Mutations in a nanobody against a DUF2807 protein

The target is a DUF2807 domain-containing protein from a Chloroflexota bacterium.

Target sequence: MAGSLLHVLMLGGLLASSTAWGAPTALEPVVGSGNTISEERSVGAFTELHLATIGTVVLAQGPSPALVAEGEDNILPHLRTRVSDNRLTIDFEPGTYHLTRPLTLYVTVPEVTLLHLSGSGRLEAAELAAGSLEVGLSGSGAATIGRLSASALAVQISGSGAATLAGQTDRQEVTLTGSGQYRAGDLKSQRASVAVRGSGAARVWATDALDVTIIGSGAVEYGGGPNITRSITGSGRLVRVAGD

Starting nanobody, numbered sequentially along the chain: DVQLVESGGGLVQPGGSLRLSCAASGRYSSNGPRGWFRQAPGKEREFVVAIRFSGRTFDAVSLEGRFTISRDNAKNTVYLQINSLRPEDTAVYYCASMTDMFNDDFEDEEEYDYWGQGTLVTVSS

Backbone model:
Amino acid sequence: MAGSLLHVLMLGGLLASSTAWGAPTALEPVVGSGNTISEERSVGAFTELHLATIGTVVLAQGPSPALVAEGEDNILPHLRTRVSDNRLTIDFEPGTYHLTRPLTLYVTVPEVTLLHLSGSGRLEAAELAAGSLEVGLSGSGAATIGRLSASALAVQISGSGAATLAGQTDRQEVTLTGSGQYRAGDLKSQRASVAVRGSGAARVWATDALDVTIIGSGAVEYGGGPNITRSITGSGRLVRVAGD
Amino acid sequence: DVQLVESGGGLVQPGGSLRLSCAASGRYSSNGPRGWFRQAPGKEREFVVAIRFSGRTFDAVSLEGRFTISRDNAKNTVYLQINSLRPEDTAVYYCASMTDMFNDDFEDEEEYDYWGQGTLVTVSS
Repeated sequence: MAGSLLHVLMLGGLLASSTAWGAPTALEPVVGSGNTISEERSVGAFTELHLATIGTVVLAQGPSPALVAEGEDNILPHLRTRVSDNRLTIDFEPGTYHLTRPLTLYVTVPEVTLLHLSGSGRLEAAELAAGSLEVGLSGSGAATIGRLSASALAVQISGSGAATLAGQTDRQEVTLTGSGQYRAGDLKSQRASVAVRGSGAARVWATDALDVTIIGSGAVEYGGGPNITRSITGSGRLVRVAGD
Repeated sequence: DVQLVESGGGLVQPGGSLRLSCAASGRYSSNGPRGWFRQAPGKEREFVVAIRFSGRTFDAVSLEGRFTISRDNAKNTVYLQINSLRPEDTAVYYCASMTDMFNDDFEDEEEYDYWGQGTLVTVSS
């Protein structure tokens, strides 16, 4: 009666399959409708932004915080945009989501002190002014700031993502661990400190001082005429590039 | 590697104030969170306060705001201002730093990658 037992066990297995287990809805994906809508969301005050998912944040500075989410009408209800402890976090409710149209969040805030991308999403800002600014990529995403004006900038890229920053800052401190890219050849700084561990690459511009540490096979390119201090372990390279 | 050097400890009277300093040096980045811990005689080490590169601070709730941290990024130095000192504040105060700039587990000493040697604060009874 092995065939009958297998038949009963297959039916019993279907009955015992995750139907009562607390995650059956998490196994079914939400597939985007294809119908894009715009939705205003009320957000409290914050200076820190964490994009923990896919999609694009378009960030601008203005007099009060605002957020408009643009996405598929059956995807947006699962998108969370919460402010807690001075930080706007953008993520999804637990589940599997298959987007068929772009997800874009238009965010306005008076002051920015921290930008963190931990997923594969993108952040774009045409212009930002800050005192001290932290920028971090810990996933495969991308950040672009077209015209930064800052006193102090800290950048950490620990995955395979890329940051492209232009403008000016008094000083910058940059750490790459992994294979990511820091593209700041158009970001004028007085002082720069760059550490590359792994195979990533950085391009920076410094007028007064540049401190470089490379461990592994990565590369640092620099412009300007800074005083250089360097420590290179492995097959990495430090190269001066032409520039103004 | 980051090296942390505390200074400013000493003997103080109850109700007094003291300012501790923690200078960071080394070839690797020092832009992660910096924290202060303390260990009283016969007690386990406990979290006091931490600060991000941006200047945002995180306090242990039990310390009632008597501990103020600040950060000078140009000097790679953090300061701890201790006001209204009490005999129970007698401890060795340790500076610590995290490598991961976005680590939010400030109270967990195991999340800190580098530690100073400590500086002793004694509040007379």

All structures and outcomes here are computed predictions, and none has been tested by experiment.

Candidate 1. With the starting nanobody as the parent, we begin with R52Y+F53Y, and predicted binding is greatly reduced. In the parent's CDR2 loop, R52 forms a salt bridge with target E134, while F53 rests on E134 and the target strand from A152 to A154. The tyrosines remove a positive charge and add a hydroxyl to a packed ring. Either could be costly, and the model finds no reliable placement for the nanobody.

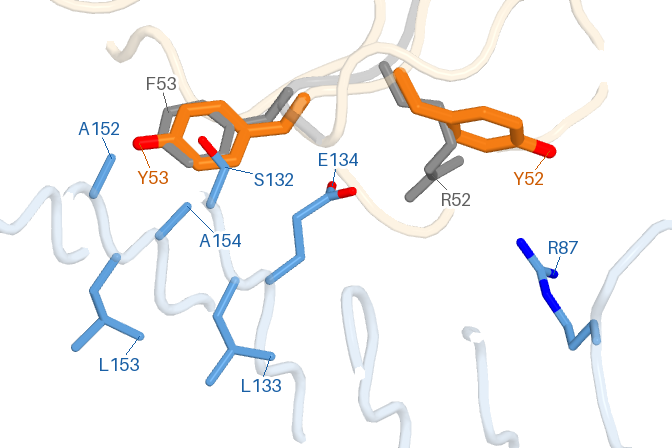
R52Y+F53Y laid onto the parent's pose near target R87, E134 and A154, with old side chains gray, new ones orange and target residues blue. Dashes in these pictures mark polar contacts in a single prediction; the discussion ignores those that don't recur across predictions.

Candidate 2. Y28W+S54F leaves predicted binding essentially unchanged. In CDR1, tryptophan keeps the tyrosine's contacts with target T175, A195 and R197 and extends to T177, V196 and I215. In CDR2, F54 trades serine's hydrogen bond to target E134 for packing across two strands, while binder R52 loses its salt bridge. The extra packing may just offset the lost polar bonds, and the parent stays.

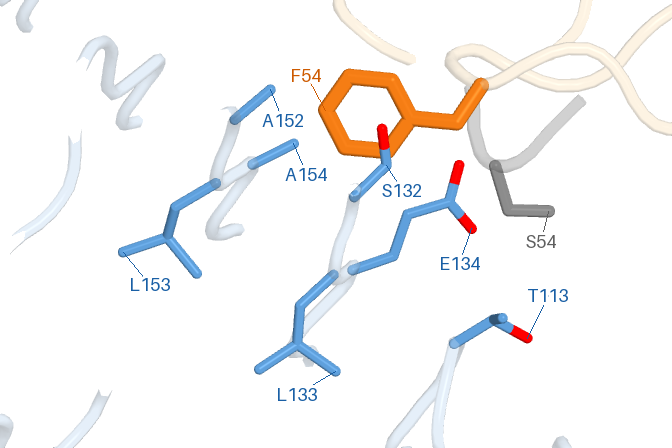
S54F beside target S132 to E134 and A152 to A154.

Candidate 3. R52G+D100S ranks far worse, with no dependable bound structure. Glycine removes the side chain that pairs with target E134 and can make CDR2 more flexible. D100, in CDR3, only grazes target Q156 in the parent, so the missing arginine is the likelier cause, though we cannot separate the two.

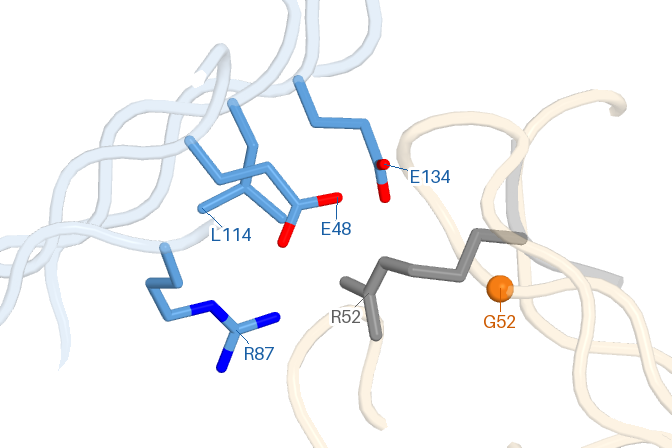
R52G laid onto the parent's pose, with target E48, R87, L114 and E134.

Candidate 4. With N31K+S54D, the nanobody is much less likely to bind, by the model. The parent's N31, in CDR1, lies against target A154 and E173, and its S54 hydrogen bonds to target E134. The new contacts are uncertain, but aspartate would bring a negative charge up to that glutamate, and lysine may be too long for its site.

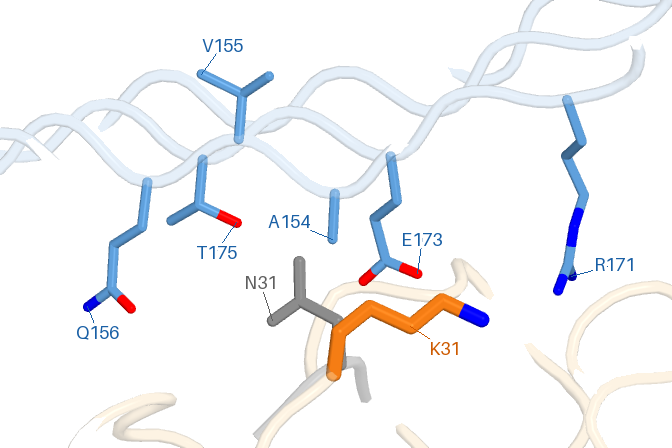
N31K near target A154, Q156, E173 and T175.

Candidate 5. R52K+F53M sharply reduces predicted binding, and no clear pose emerges. Lysine keeps the charge that faces target E134, and methionine keeps a hydrophobic group for target A152 to A154. Shape may therefore matter too: lysine lacks arginine's flat, hydrogen-bonding tip, and methionine lacks the rigid face of a ring.

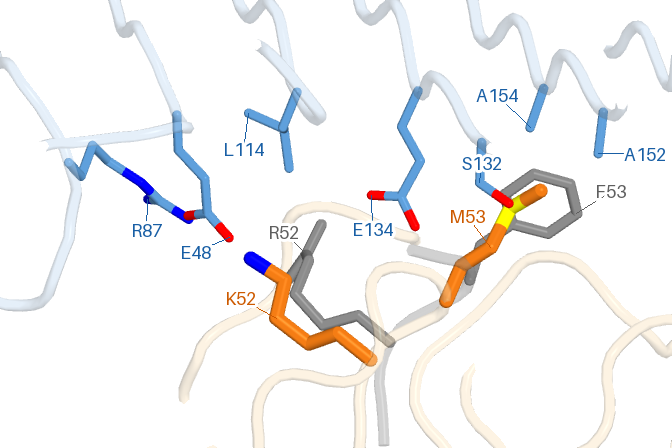
R52K+F53M with target R87, L114, E134, A152 and A154.

Candidate 6. Next is F53W+D104Y, which ranks far worse. Tryptophan needs more room than phenylalanine takes up between target E134 and A154, and tyrosine cannot reproduce the salt bridge from D104, in CDR3, to target R87. Both are plausible causes, as the predicted complex is too uncertain to tell us more.

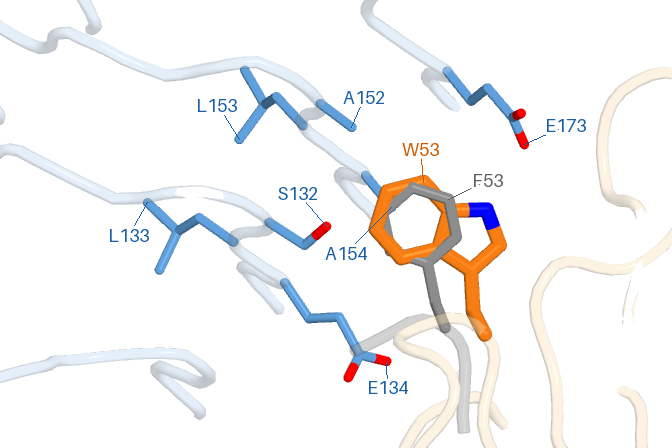
F53W among target S132, E134, A152, A154 and E173.

Candidate 7. For R52Q+R56H, predicted binding is again greatly reduced. Each of these CDR2 arginines meets an acid in the parent: R52 pairs with target E134, and R56 pairs with target E48 while hydrogen bonding to the backbone of target D85. Glutamine is neutral and histidine mostly so, which may explain why the model cannot settle on a pose.

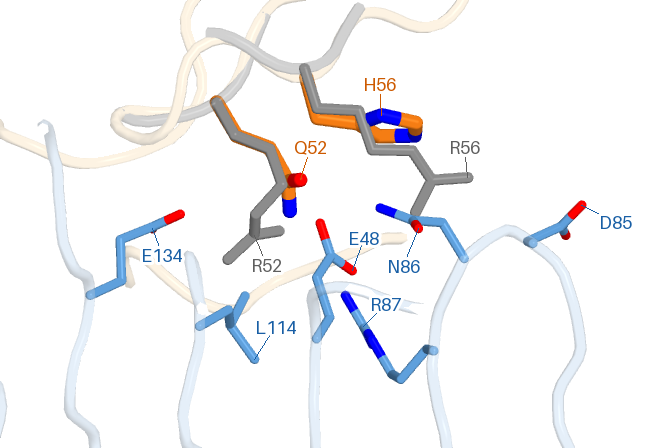
R52Q+R56H laid onto the parent's pose, near target E48, D85, R87 and E134.

Candidate 8. M101A+D104F makes binding much less likely, by the model, and leaves the placement in doubt. The parent's M101, in CDR3, stretches over target E134, A154, V155 and Q156, with a backbone hydrogen bond to Q156. Alanine could keep that bond but little of the packing, and phenylalanine at 104 gives up the charge that pairs with target R87.

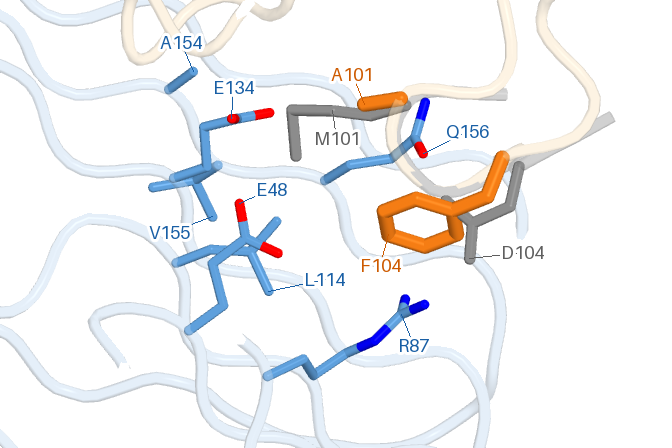
M101A+D104F with target R87, E134 and A154 to Q156.

Candidate 9. Y28T+T99V improves predicted binding and becomes the parent. Where the tyrosine covers target T175, A195 and R197, threonine packs only against A195, so a large ring appears unnecessary here. In CDR3, V99 keeps the backbone hydrogen bond to target Q156, which needs no side-chain hydroxyl. Elsewhere, binder R52 gains packing against target E134, and framework N73 loses its backbone bond to target R171. These contacts do not clearly explain the gain.

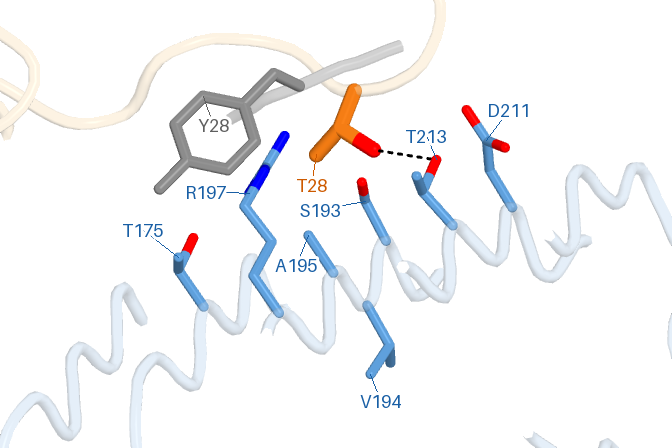
Y28T near target T175, A195 and R197.

Candidate 10. N31Y+S54D ranks far worse than the new parent and yields no trustworthy pose. A bulky ring replaces an asparagine that fits against target A154 and hydrogen bonds to the backbone of target E173. Aspartate again replaces the serine facing target E134. Both candidates carrying S54D fare badly, consistent with charge repulsion, but both also enlarge binder position 31.

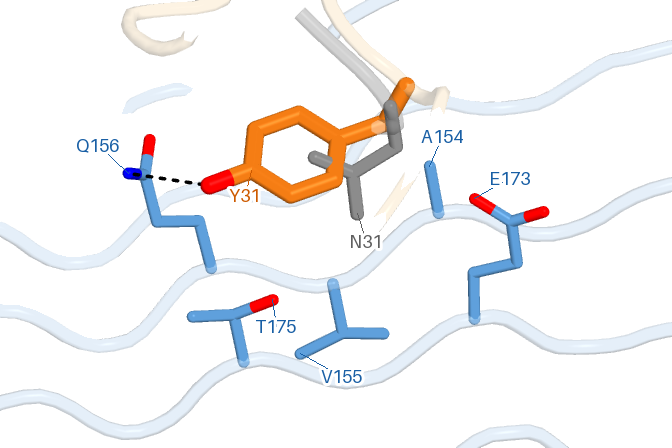
N31Y beside target A154, Q156, E173 and T175.

Candidate 11. With F53W+E107S, predicted binding is greatly reduced, and the pose is again unresolved. E107, in CDR3, has no consistent contact with the target, whereas F53 nestles among target S132, E134 and A152 to A154. Together with candidate 6, this suggests that tryptophan fits the site poorly, although an effect of E107S on loop shape remains possible.

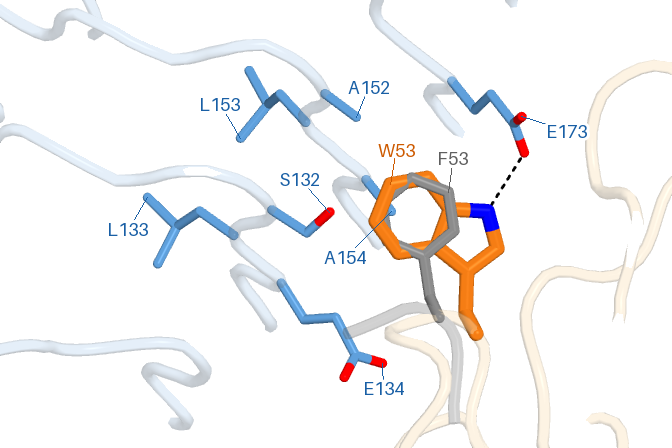
F53W with target S132 to E134 and A152 to A154.

Candidate 12. N31G+D104E ranks better, and we carry both mutations forward. Glycine gives up asparagine's packing and hydrogen bond, and only brushes target E134, A154 and E173. Glutamate keeps the salt bridge to target R87 with a longer reach. In the framework, N73 gains a hydrogen bond to target S132, and N73 and A74 make backbone bonds to target R171, while binder V99 loses its bond to target Q156. Less bulk in CDR1, more reach in CDR3, or both may let the nanobody sit more comfortably.

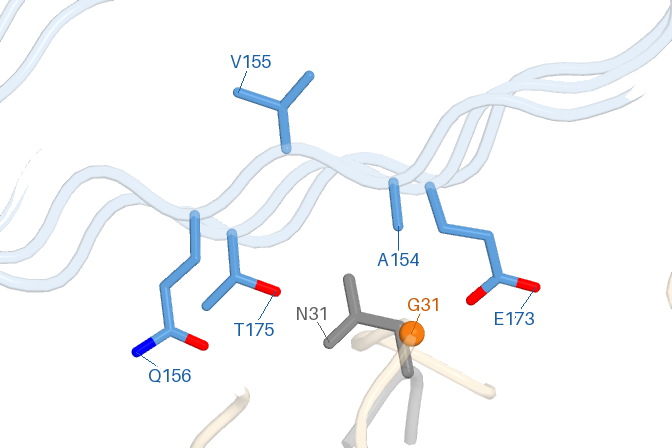
N31G near target A154, Q156 and E173.

Candidate 13. S54A+D100Y is more likely to bind, by the model, and takes over as the parent. Alanine lacks serine's hydroxyl, yet it has a backbone hydrogen bond to target E134 and packs against T113 and S132 as well as E134. Y100 loses aspartate's hydrogen bond to target Q156 and lightly skims target H116, S138, Q156 and S158. Binder V99 regains its bond to Q156 and M101 adds packing on target V135, though R56 loses a salt bridge to target D85. A closer fit in either loop could account for the improvement.

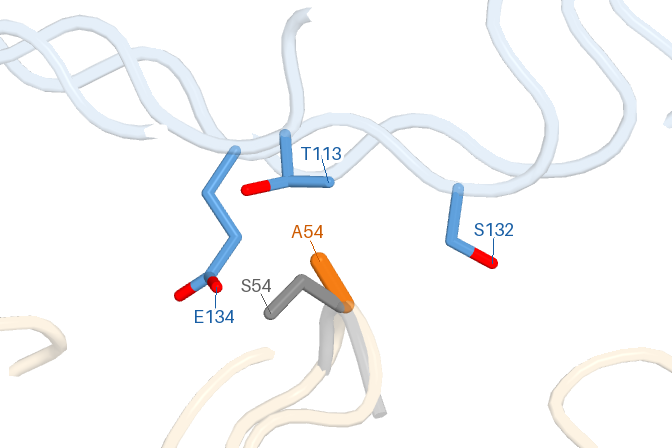
S54A against target T113, S132 and E134.

Candidate 14. S29F+A54S reduces predicted binding, so the parent stays. In CDR1, phenylalanine turns serine's glancing contact into packing on target E173 and T175. Serine at 54 hydrogen bonds to target E134 but loses alanine's contact with S132. Binder N73 and M101 also lose their packing on target A152 and V135, respectively. This fits a preference for alanine at 54, though the new ring at 29 may share the responsibility.

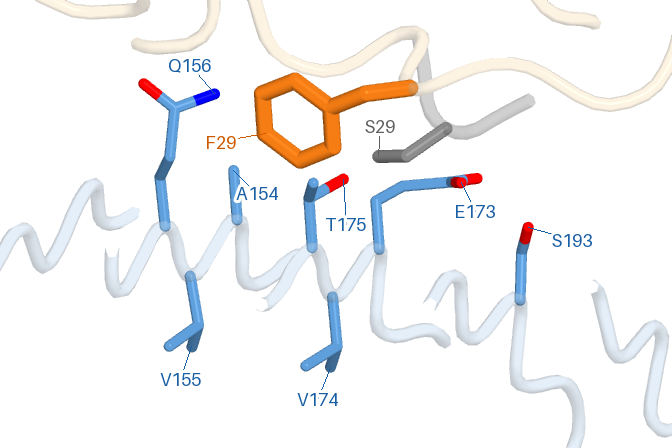
S29F near target E173, V174, T175 and S193.

Candidate 15. A54Y+F102Q ranks far worse. Tyrosine reaches target E48 and L114 but loses alanine's backbone bond to E134. In CDR3, the parent's F102 covers target L114, H116 and G136, whereas glutamine packs only on H116 and hydrogen bonds to E134. Binder R52 and F53 both lose packing against E134, so the new polar bonds seem a poor exchange. Since a ring at 54 is tolerated in candidate 2, bulk there may not be the whole explanation.

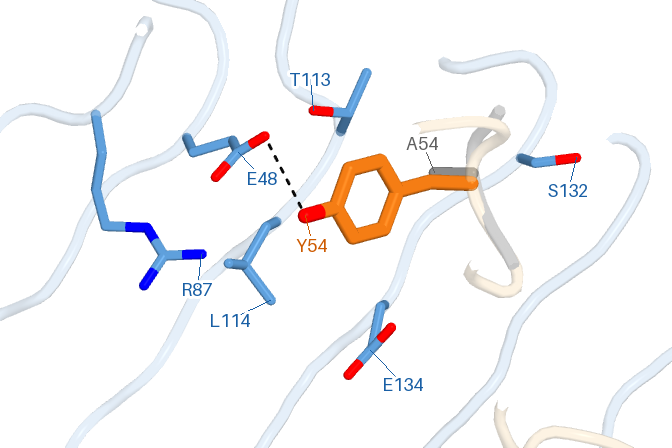
A54Y among target E48, T113, L114 and E134.

Candidate 16. With S29P+F53L, predicted binding is strongly reduced. Proline makes only faint contact with target E173 and may constrain CDR1. Leucine still meets target E134 and A154, and adds a backbone bond to E134, but it misses S132, A152 and L153, which the ring covers. Its neighbor A54 also loses its hold on E134. The likely reading is that leucine fills this site less well, though proline may contribute.

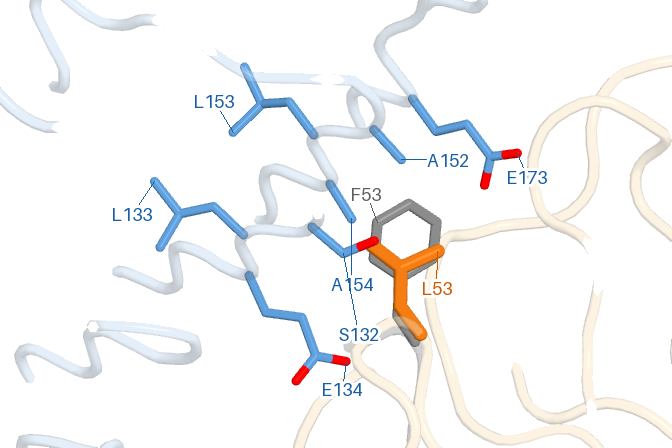
F53L with target S132, E134 and A152 to A154.

The best design overall is candidate 13, which carries Y28T+N31G+S54A+T99V+D100Y+D104E. It ranks far better than the starting nanobody, and its interface is predicted with confidence.

Final sequence: DVQLVESGGGLVQPGGSLRLSCAASGRTSSGGPRGWFRQAPGKEREFVVAIRFAGRTFDAVSLEGRFTISRDNAKNTVYLQINSLRPEDTAVYYCASMVYMFNEDFEDEEEYDYWGQGTLVTVSS

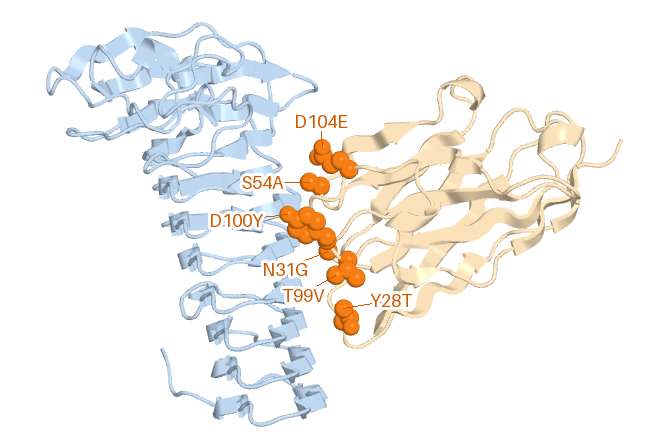
The final complex, with the target pale blue, the binder pale orange and the side chains that differ from the start as orange spheres.

So what does this target want from a binder? The predictions favor hydrophobic side chains laid across its strands: F53 on target S132, E134 and A152 to A154, M101 over target V135 and A154 to Q156, and F102 on target L114, H116 and G136. Around these, they favor complementary charges, with arginine at 52 for target E134, arginine at 56 for target E48, and an acid at 104 for target R87. Backbone hydrogen bonds complete the modelled interface, linking binder R27 to target R230, N73 and A74 to target R171, and V99 and M101 to target Q156.

Nearby, the predictions lean toward small residues: threonine at 28, which hydrogen bonds to target R197 in the final design, glycine at 31 and alanine at 54. They disfavor candidates that replace R52 or F53, even with close relatives, as well as those that enlarge position 31, put an acid at 54, remove the charge at 56 or 104, or give up the packing of M101 or F102. Because every mutation here comes with a partner, these preferences for single positions remain inferences.